# Tuning a nanobody against an IS630 family transposase

Let's begin with the surface our nanobody covers. It is a patch made mostly of beta strands on an IS630 family transposase from the Terrabacteria group, where phenylalanines and leucines lie alongside positively charged arginines and lysines.

Here is the target, possibly one domain of the full protein: MEFFNLKTKQKVQIPDSELKKRRSVRTTSGGKRQERYAAIAVVHEGGKPLQLFKFINKETFDSLDVPETN

And here is the starting nanobody: QVQLQESGGGLVQPGGSLRLSCAASGYIFGFDFMNWVRQAPGEGREWVSGILWDTNETYYADSVKGRFTIARDNVKNTLYLLMDSLKSDDTAVYYCARGDGGTIDLSEFDYWGQGTQVTVSS

Predicted structure:
Amino acid sequence: MEFFNLKTKQKVQIPDSELKKRRSVRTTSGGKRQERYAAIAVVHEGGKPLQLFKFINKETFDSLDVPETN
Amino acid sequence: QVQLQESGGGLVQPGGSLRLSCAASGYIFGFDFMNWVRQAPGEGREWVSGILWDTNETYYADSVKGRFTIARDNVKNTLYLLMDSLKSDDTAVYYCARGDGGTIDLSEFDYWGQGTQVTVSS
């Protein structure tokens, strides 16, 4: 899966098997439920971990066989 | 659906300051990458600054680093851009926009406001 590294301002390719996934659920001011889903990758910049993320749809989120994180 | 509205633009002298606001309608910001993008007359769009809403982590283009401050108010559900030490080449229409993840590729921004004009007279 392709991600963008906000620190280097470059694209990076990460294997799907190395990803984590995240969901967030909010209630709008109109009382509607909104869900957002992301794939998360970790890379190392100068020996420190850096999280990268990309929003994905629910179908992709459900199909990813990777750990869910907060 | 996300509807974004910018305000706070205007005419200012070089060295002056402005605060831009961006409010959402029918949407509460959450797990989002929210951005300011500008377009000077006759030029393409330029990414200015972004903020990860949940973590409050901020990012800046080199051209504005140290002069501009992106901020959010989670209670008011409002994005801000505080612009200090304004220069004539900061003259542009300023848009707030939501990124499709942590990217500054503008073709991957999925929601845009209508824009607010900032004019720095020289």

Every structure and binding outcome we discuss is computed, and none has been measured. Numbering runs sequentially along each chain, without an antibody scheme. The starting nanobody is our first lead, and each design builds on the current lead, changing its binding loops, CDR1 to CDR3.

## D54L/I104V

Under D54L/I104V, predicted affinity for the target goes down. In the lead, CDR2's Asp54 forms salt bridges with target Arg22 and Arg26, while CDR3's Ile104 rests against target Phe4 and Lys9. Removing the charge or trimming the hydrocarbon could each hurt, but the variant has no reliable pose to inspect.

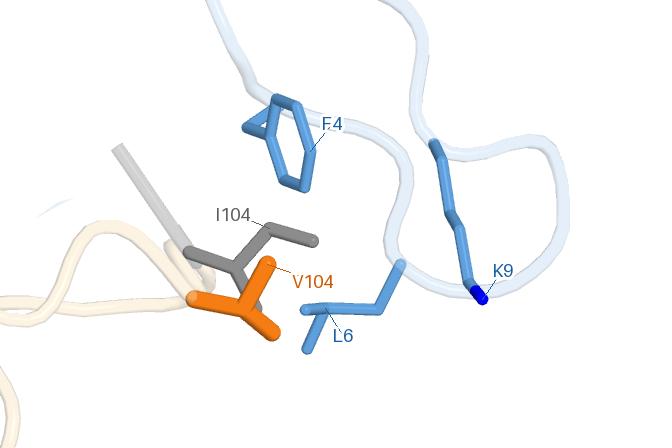
I104V beside target Phe4, Leu6 and Lys9, with the old side chain gray, the new one orange and target residues blue. These views use one predicted model apiece and draw its polar contacts as dashes; the text follows the consensus of the predictions, so the two can differ.

## F29Y/D54Y/G101Y

The F29Y/D54Y/G101Y variant's predicted affinity decreases. Binder Phe29 only grazes target Arg26, and binder Gly101 skims the target's Phe53 to Phe55 strand. The tyrosines add bulk and remove Asp54's charge, but with the binder's placement uncertain, we cannot say which matters.

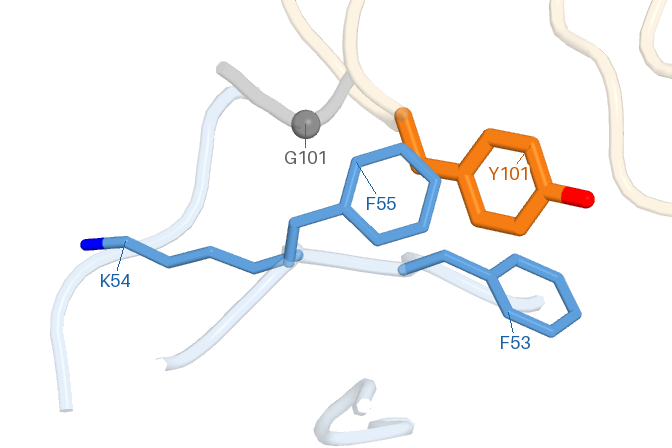
G101Y beside target Phe53, Lys54 and Phe55.

## I28A/D100W/G102Y

Next comes I28A/D100W/G102Y, and computed affinity worsens. Binder Ile28 and Asp100 originally lean on target Thr28 and Phe55, respectively, and Gly102 in CDR3 hydrogen-bonds backbone to backbone with target Phe53. No dependable complex emerges. Large rings may disturb that pairing, or alanine may be too short to pack.

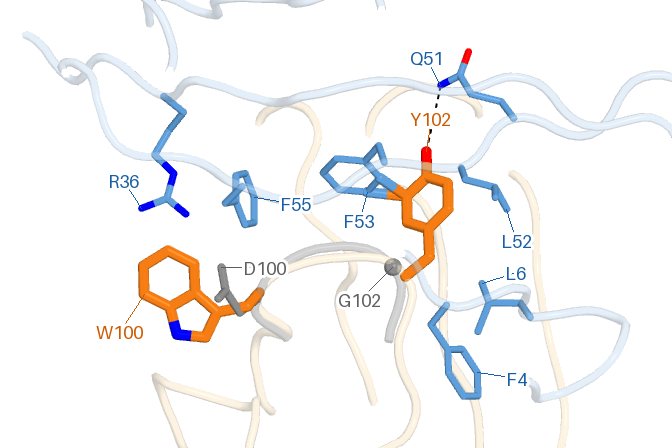
G102Y and D100W near target Leu6, Phe53 and Phe55.

## Y27D/F31W/G101S

Under Y27D/F31W/G101S, the interface is expected to become weaker. In CDR1, Tyr27 lies against target Gln34, and Phe31 nestles among target Arg22, Ser24, Ala38, Phe53 and Phe55. Tryptophan may be too large for that niche, although the pose is unresolved and the other mutations could contribute.

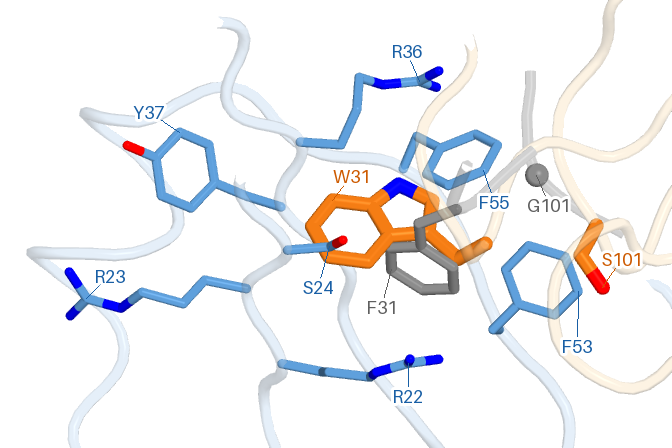
F31W and G101S, laid onto the earlier design's pose, near target Arg22, Phe53 and Phe55.

## F33E/G102W

After F33E/G102W, the binder shows a predicted loss in affinity relative to the current lead. CDR1's Phe33 had covered target Leu6, a greasy partner poorly suited to glutamate. Tryptophan also enlarges CDR3, and without a trustworthy pose the two effects remain entangled.

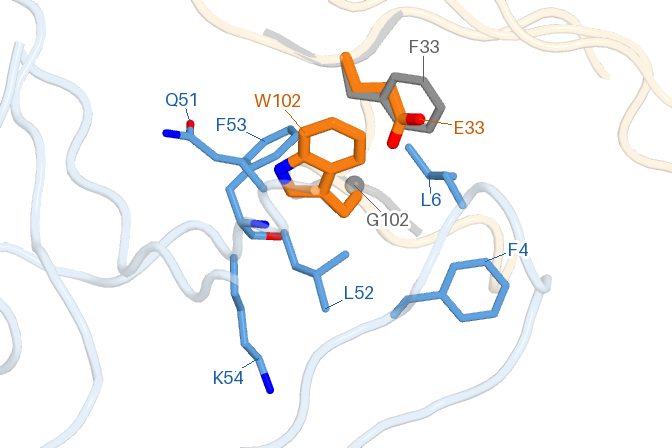
G102W and F33E, laid onto the earlier design's pose, near target Leu6, Gln51 and Phe53.

## F31P/L52R

Under F31P/L52R, modelled affinity goes down. Binder Phe31 and CDR2's Leu52 both touched target Phe53. Proline removes an aromatic ring and constrains the backbone, while arginine brings charge to a nonpolar contact. Either could explain why no clear pose appears, and the starting sequence remains our lead.

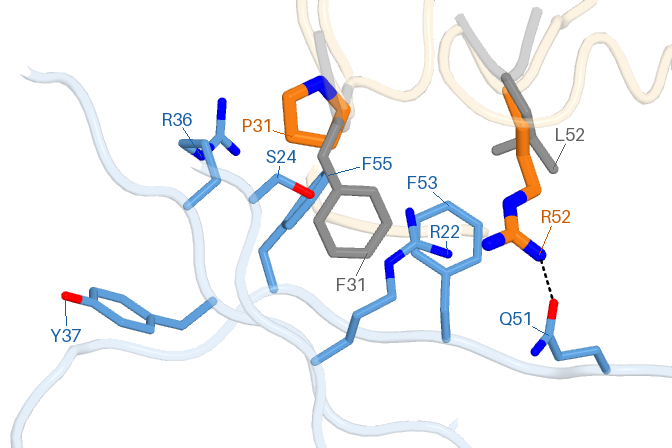
F31P and L52R near target Arg22, Phe53 and Phe55.

## L52V/G102W

The L52V/G102W variant's predicted affinity increases. Binder Trp102 keeps the backbone bond to target Phe53 and adds packing against target Leu6, Gln51 and Phe53. Binder Val52 withdraws from Phe53 and just brushes Leu6, perhaps making room. The new packing seems to outweigh losing binder Tyr59's contact with target Lys7 and framework Asp62's salt bridge to target Lys9. We carry both mutations forward.

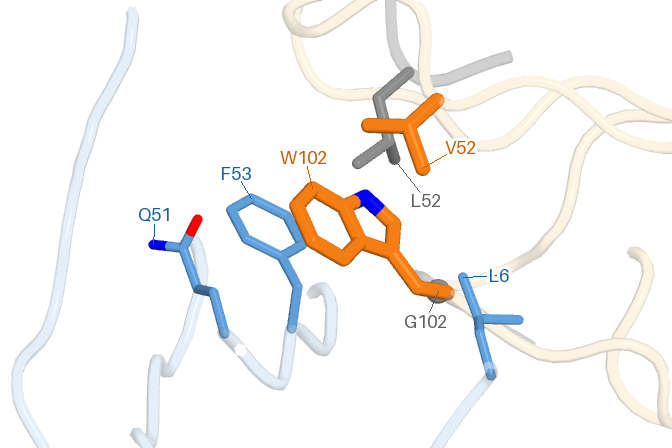
G102W and L52V beside target Leu6, Gln51 and Phe53.

## W102S

Now take W102S: predicted affinity improves greatly. Binder Ser102 gives up target Gln51 but still touches Leu6 and Phe53. It preserves the backbone pairing, and its hydroxyl adds a hydrogen bond to the backbone of target Phe53. This mutation stands alone, so we can infer that a small polar group suits this strand better than a broad ring. This becomes the current lead.

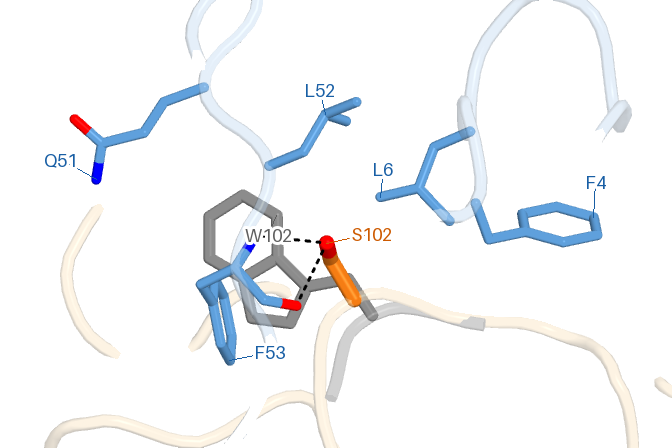
W102S beside target Leu6, Gln51 and Phe53.

## F31D/D54Q/I104W

Under F31D/D54Q/I104W, the interface is predicted to become much weaker. The binder trades its well-surrounded Phe31 ring for a charge, neutralizes the partner of target Arg22, and enlarges the side chain facing target Phe4 and Lys9. Any of these might be costly, and no credible pose helps us choose.

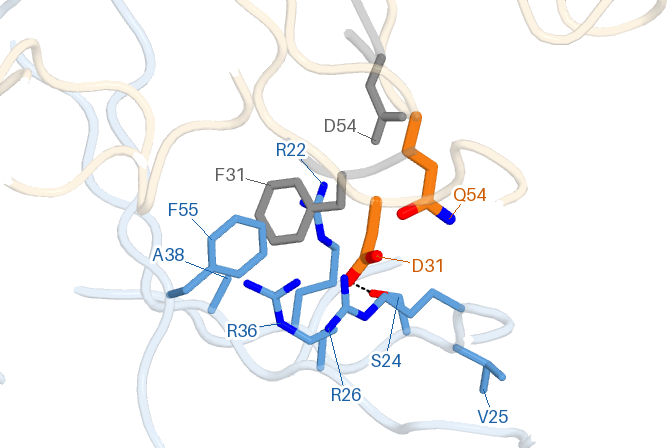
F31D and D54Q near target Arg22, Arg26 and Phe55.

## I28T/D100T

After I28T/D100T, computed affinity falls below the current lead's. Binder Ile28 had packed against target Arg26 and Thr28, with a backbone hydrogen bond to Gln34; threonine merely grazes them. Binder Thr100 gains a backbone pairing with target Phe55, but apparently cannot compensate, and CDR3's Asp105 and Glu108 lose their salt bridges to target Lys11.

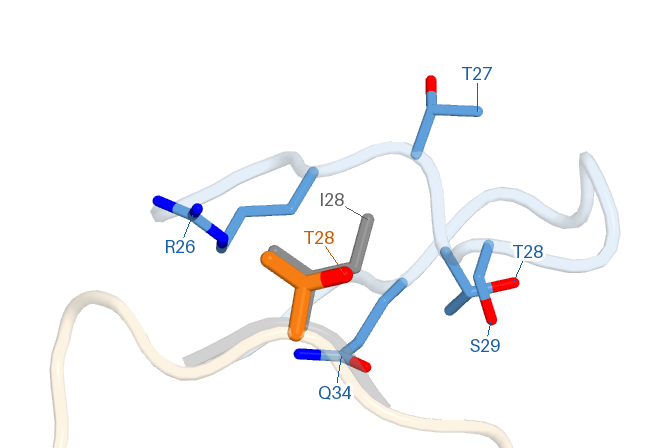
I28T beside target Arg26, Thr28 and Gln34.

## I28T

Under I28T alone, predicted affinity goes down. The threonine makes no lasting target contact, suggesting that isoleucine's larger hydrocarbon holds this part of CDR1 in place in the current lead. Farther away, binder Thr103 leaves target Phe4 and binder Asp105 leaves target Lys11, though binder Tyr60 gains a backbone hydrogen bond to target Lys9.

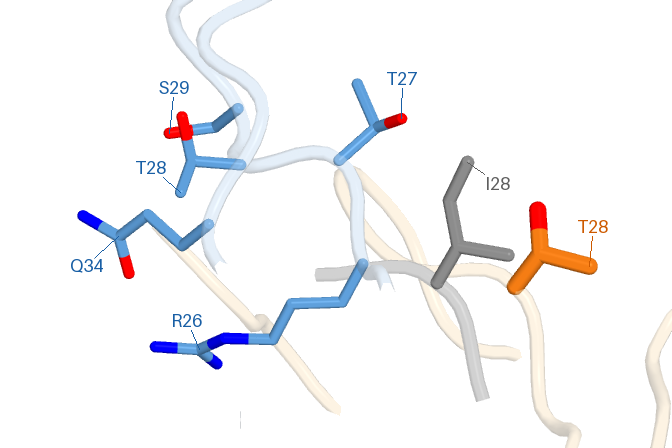
I28T near target Arg26 through Ser29 and Gln34.

## I28T/G30D/D54R

The I28T/G30D/D54R variant's modelled affinity increases. Where binder Gly30 hardly reached target Arg26, Asp30 forms a salt bridge with it and hydrogen-bonds to target Ser24. Binder Thr28 touches Arg26 and makes a backbone hydrogen bond to target Arg36. Binder Arg54 replaces a salt bridge to target Arg22 with a nearby like charge, yet bonds to the backbone of target Asn70.

Asp30 is a tempting explanation, but no design isolates it. Notice that I28T, unfavorable alone, is accommodated in this company. All three mutations enter the current lead.

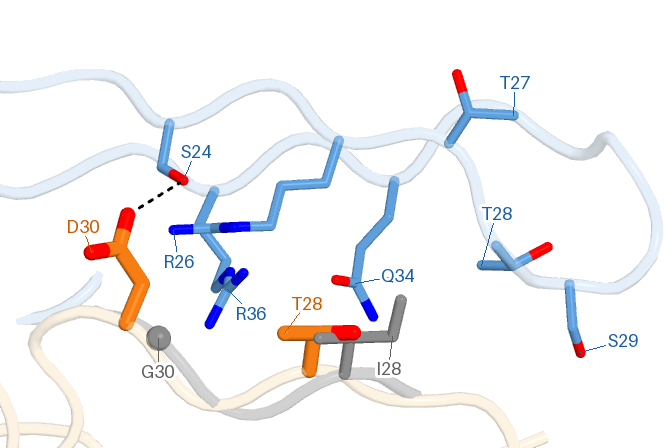
I28T and G30D beside target Ser24, Arg26 and Arg36.

## D30E/Y59L

We turn to D30E/Y59L, and predicted affinity worsens. Binder Glu30 retains the bond to target Ser24 and bridges both Arg26 and Arg36, while Leu59 in CDR2 touches target Leu6 as tyrosine did. Binder Phe31 does slip away from Ser24, but the contacts don't clearly explain the decline.

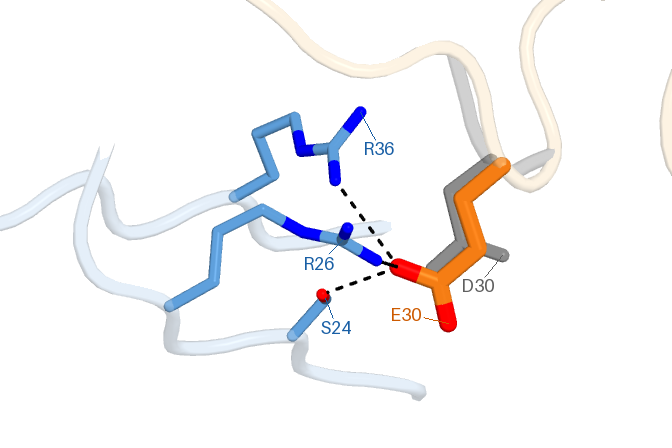
D30E beside target Ser24, Arg26 and Arg36.

## F31W/D32Q/R98M

Under F31W/D32Q/R98M, the modelled interface becomes far weaker. Binder Trp31 keeps target Arg22 and Phe53 but loses Ser24, Arg36, Ala38 and Phe55. Binder Gln32 cannot maintain aspartate's salt bridge to Arg36, and Met98 in CDR3 gives up arginine's contact with Phe55. Neighboring CDR1 hydrogen bonds also vanish, suggesting that the loop sits less snugly.

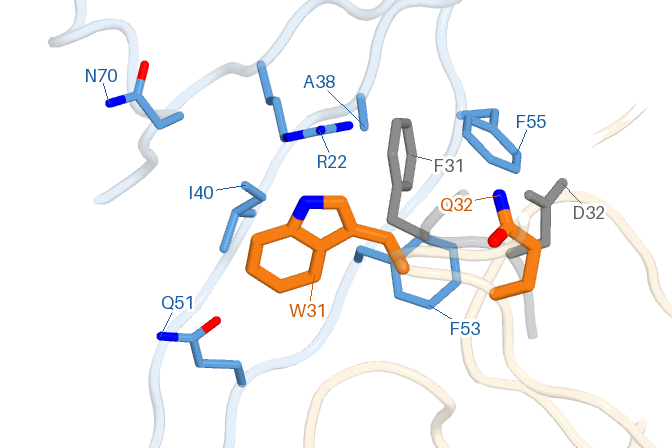
F31W and D32Q near target Arg22, Phe53 and Phe55.

## F29G/R54E/S102M

After F29G/R54E/S102M, the binder shows a large predicted loss in affinity. Binder Glu54 restores a salt bridge to target Arg22, and binder Met102 reaches target Leu52, but serine's side-chain hydrogen bond disappears. Binder Tyr27 also loses target Gln34 and Arg36. Phe29 scarcely met the target, so it may have helped by shaping CDR1.

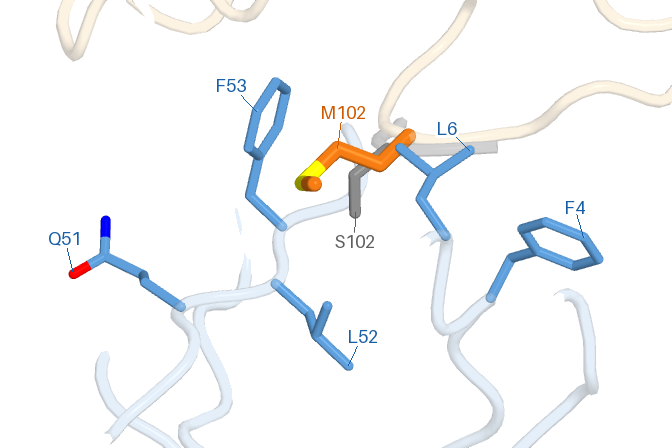
S102M beside target Leu6, Leu52 and Phe53.

## F33V

Under F33V, predicted affinity goes down sharply. In the current lead, binder Phe33 spans target Leu6 and Phe53; with valine, no convincing complex forms. The loss belongs to this single mutation, probably because a short, branched side chain cannot cover that hydrophobic surface.

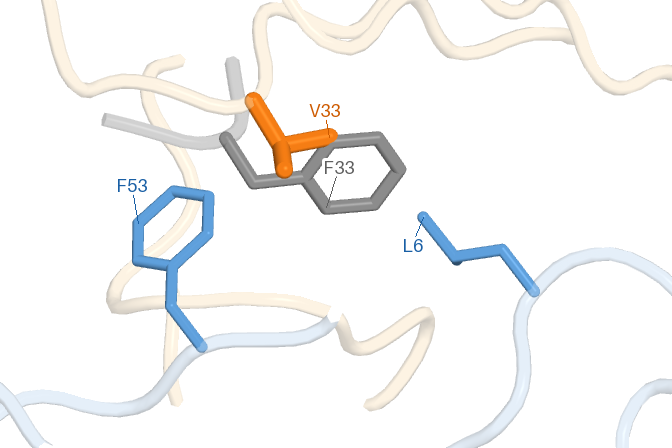
F33V beside target Leu6 and Phe53.

## Y27S/D100I/S102V

The Y27S/D100I/S102V variant's computed affinity decreases steeply. In the lead, binder Tyr27 lies against target Gln34 and Arg36, hydrogen-bonding to the latter, and binder Asp100 pairs backbones with target Phe55. Losing the tyrosine ring or the Ser102 hydroxyl could be responsible, but the new geometry is too uncertain to tell.

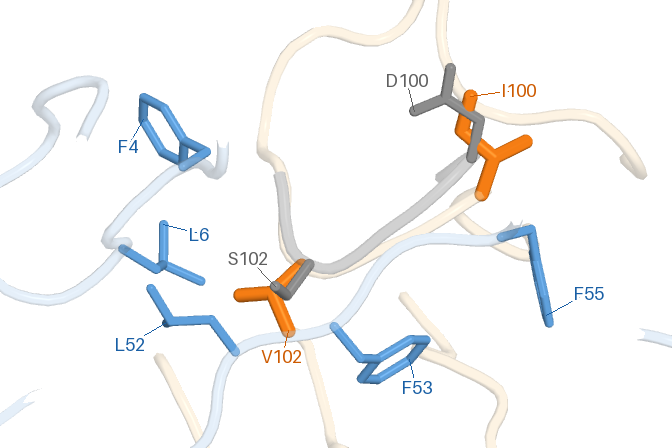
S102V and D100I near target Leu6, Phe53 and Phe55.

## S102T/I104S

Consider S102T/I104S: predicted affinity worsens greatly. Binder Thr102 preserves serine's hydrogen bonds, while binder Ser104 keeps target Phe4 but loses Lys9. In CDR1, Phe33 leaves target Phe53, and Tyr27 and Thr28 lose contacts with target Arg36. Threonine's extra methyl may shift the fit, or isoleucine's bulk may be missed.

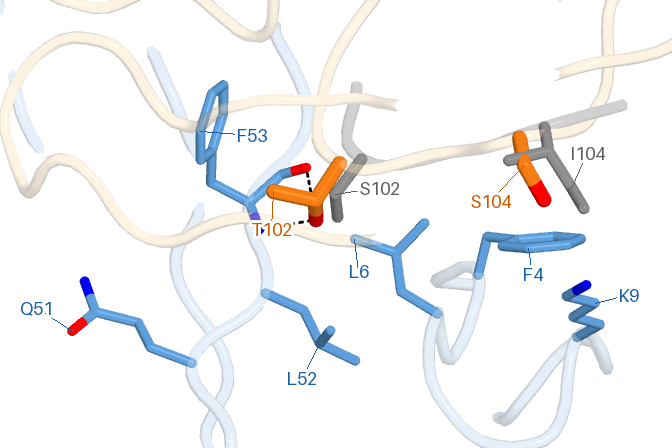
S102T and I104S near target Phe4, Lys9 and Phe53.

## E57N/T103S

Under E57N/T103S, the interface is expected to become much weaker. Position 57 in CDR2 has no stable target contact before or after, and binder Ser103 touches target Phe4 as threonine did. Binder Arg98 moves near the like charge of target Arg36, but the contacts leave so large a loss unexplained.

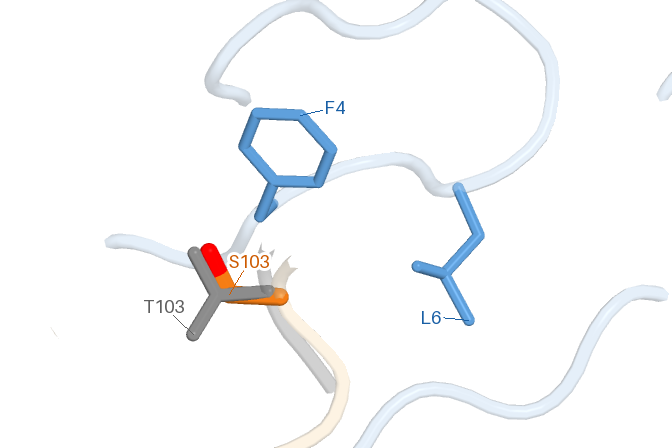
T103S beside target Phe4 and Leu6.

## I28T/G30D/L52V/D54R/G102S

Our best design overall combines I28T/G30D/L52V/D54R/G102S. Its interface is confidently modelled, and it is predicted to bind far better than the start.

Its sequence is: QVQLQESGGGLVQPGGSLRLSCAASGYTFDFDFMNWVRQAPGEGREWVSGIVWRTNETYYADSVKGRFTIARDNVKNTLYLLMDSLKSDDTAVYYCARGDGSTIDLSEFDYWGQGTQVTVSS

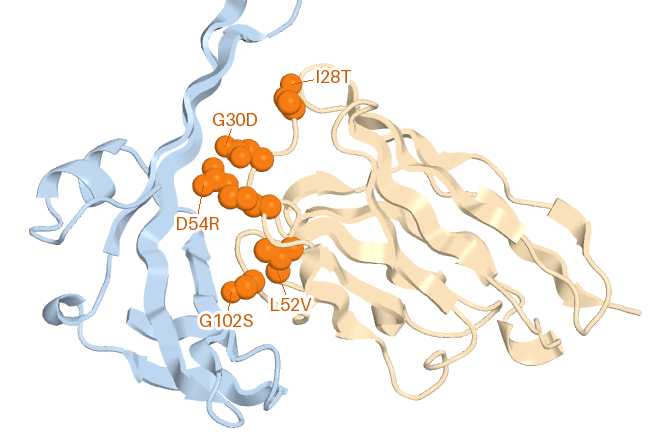
The final complex, with the target pale blue, the binder pale orange and side chains that differ from the start as orange spheres.

So what does this target want? In CDR1, the predictions favor phenylalanines at 31 and 33, covering the patch formed by target Leu6, Phe53 and Phe55. Beside them, they favor aspartates at 30 and 32 facing target Arg26 and Arg36, with binder Tyr27 alongside. In CDR3, they favor a small serine at 102 that hydrogen-bonds to the target backbone, followed by Thr103 and hydrophobic Ile104 against target Phe4, and acidic residues near target Lys11. Binder position 54 need not be acidic.

The clearest thing to avoid is shrinking binder Phe33. Designs replacing Phe31 or Ile104 also fare poorly, though always alongside other mutations, and every larger residue tried at 102 trails serine. Above all, the predictions argue against adding a salt bridge at the expense of the packing around it.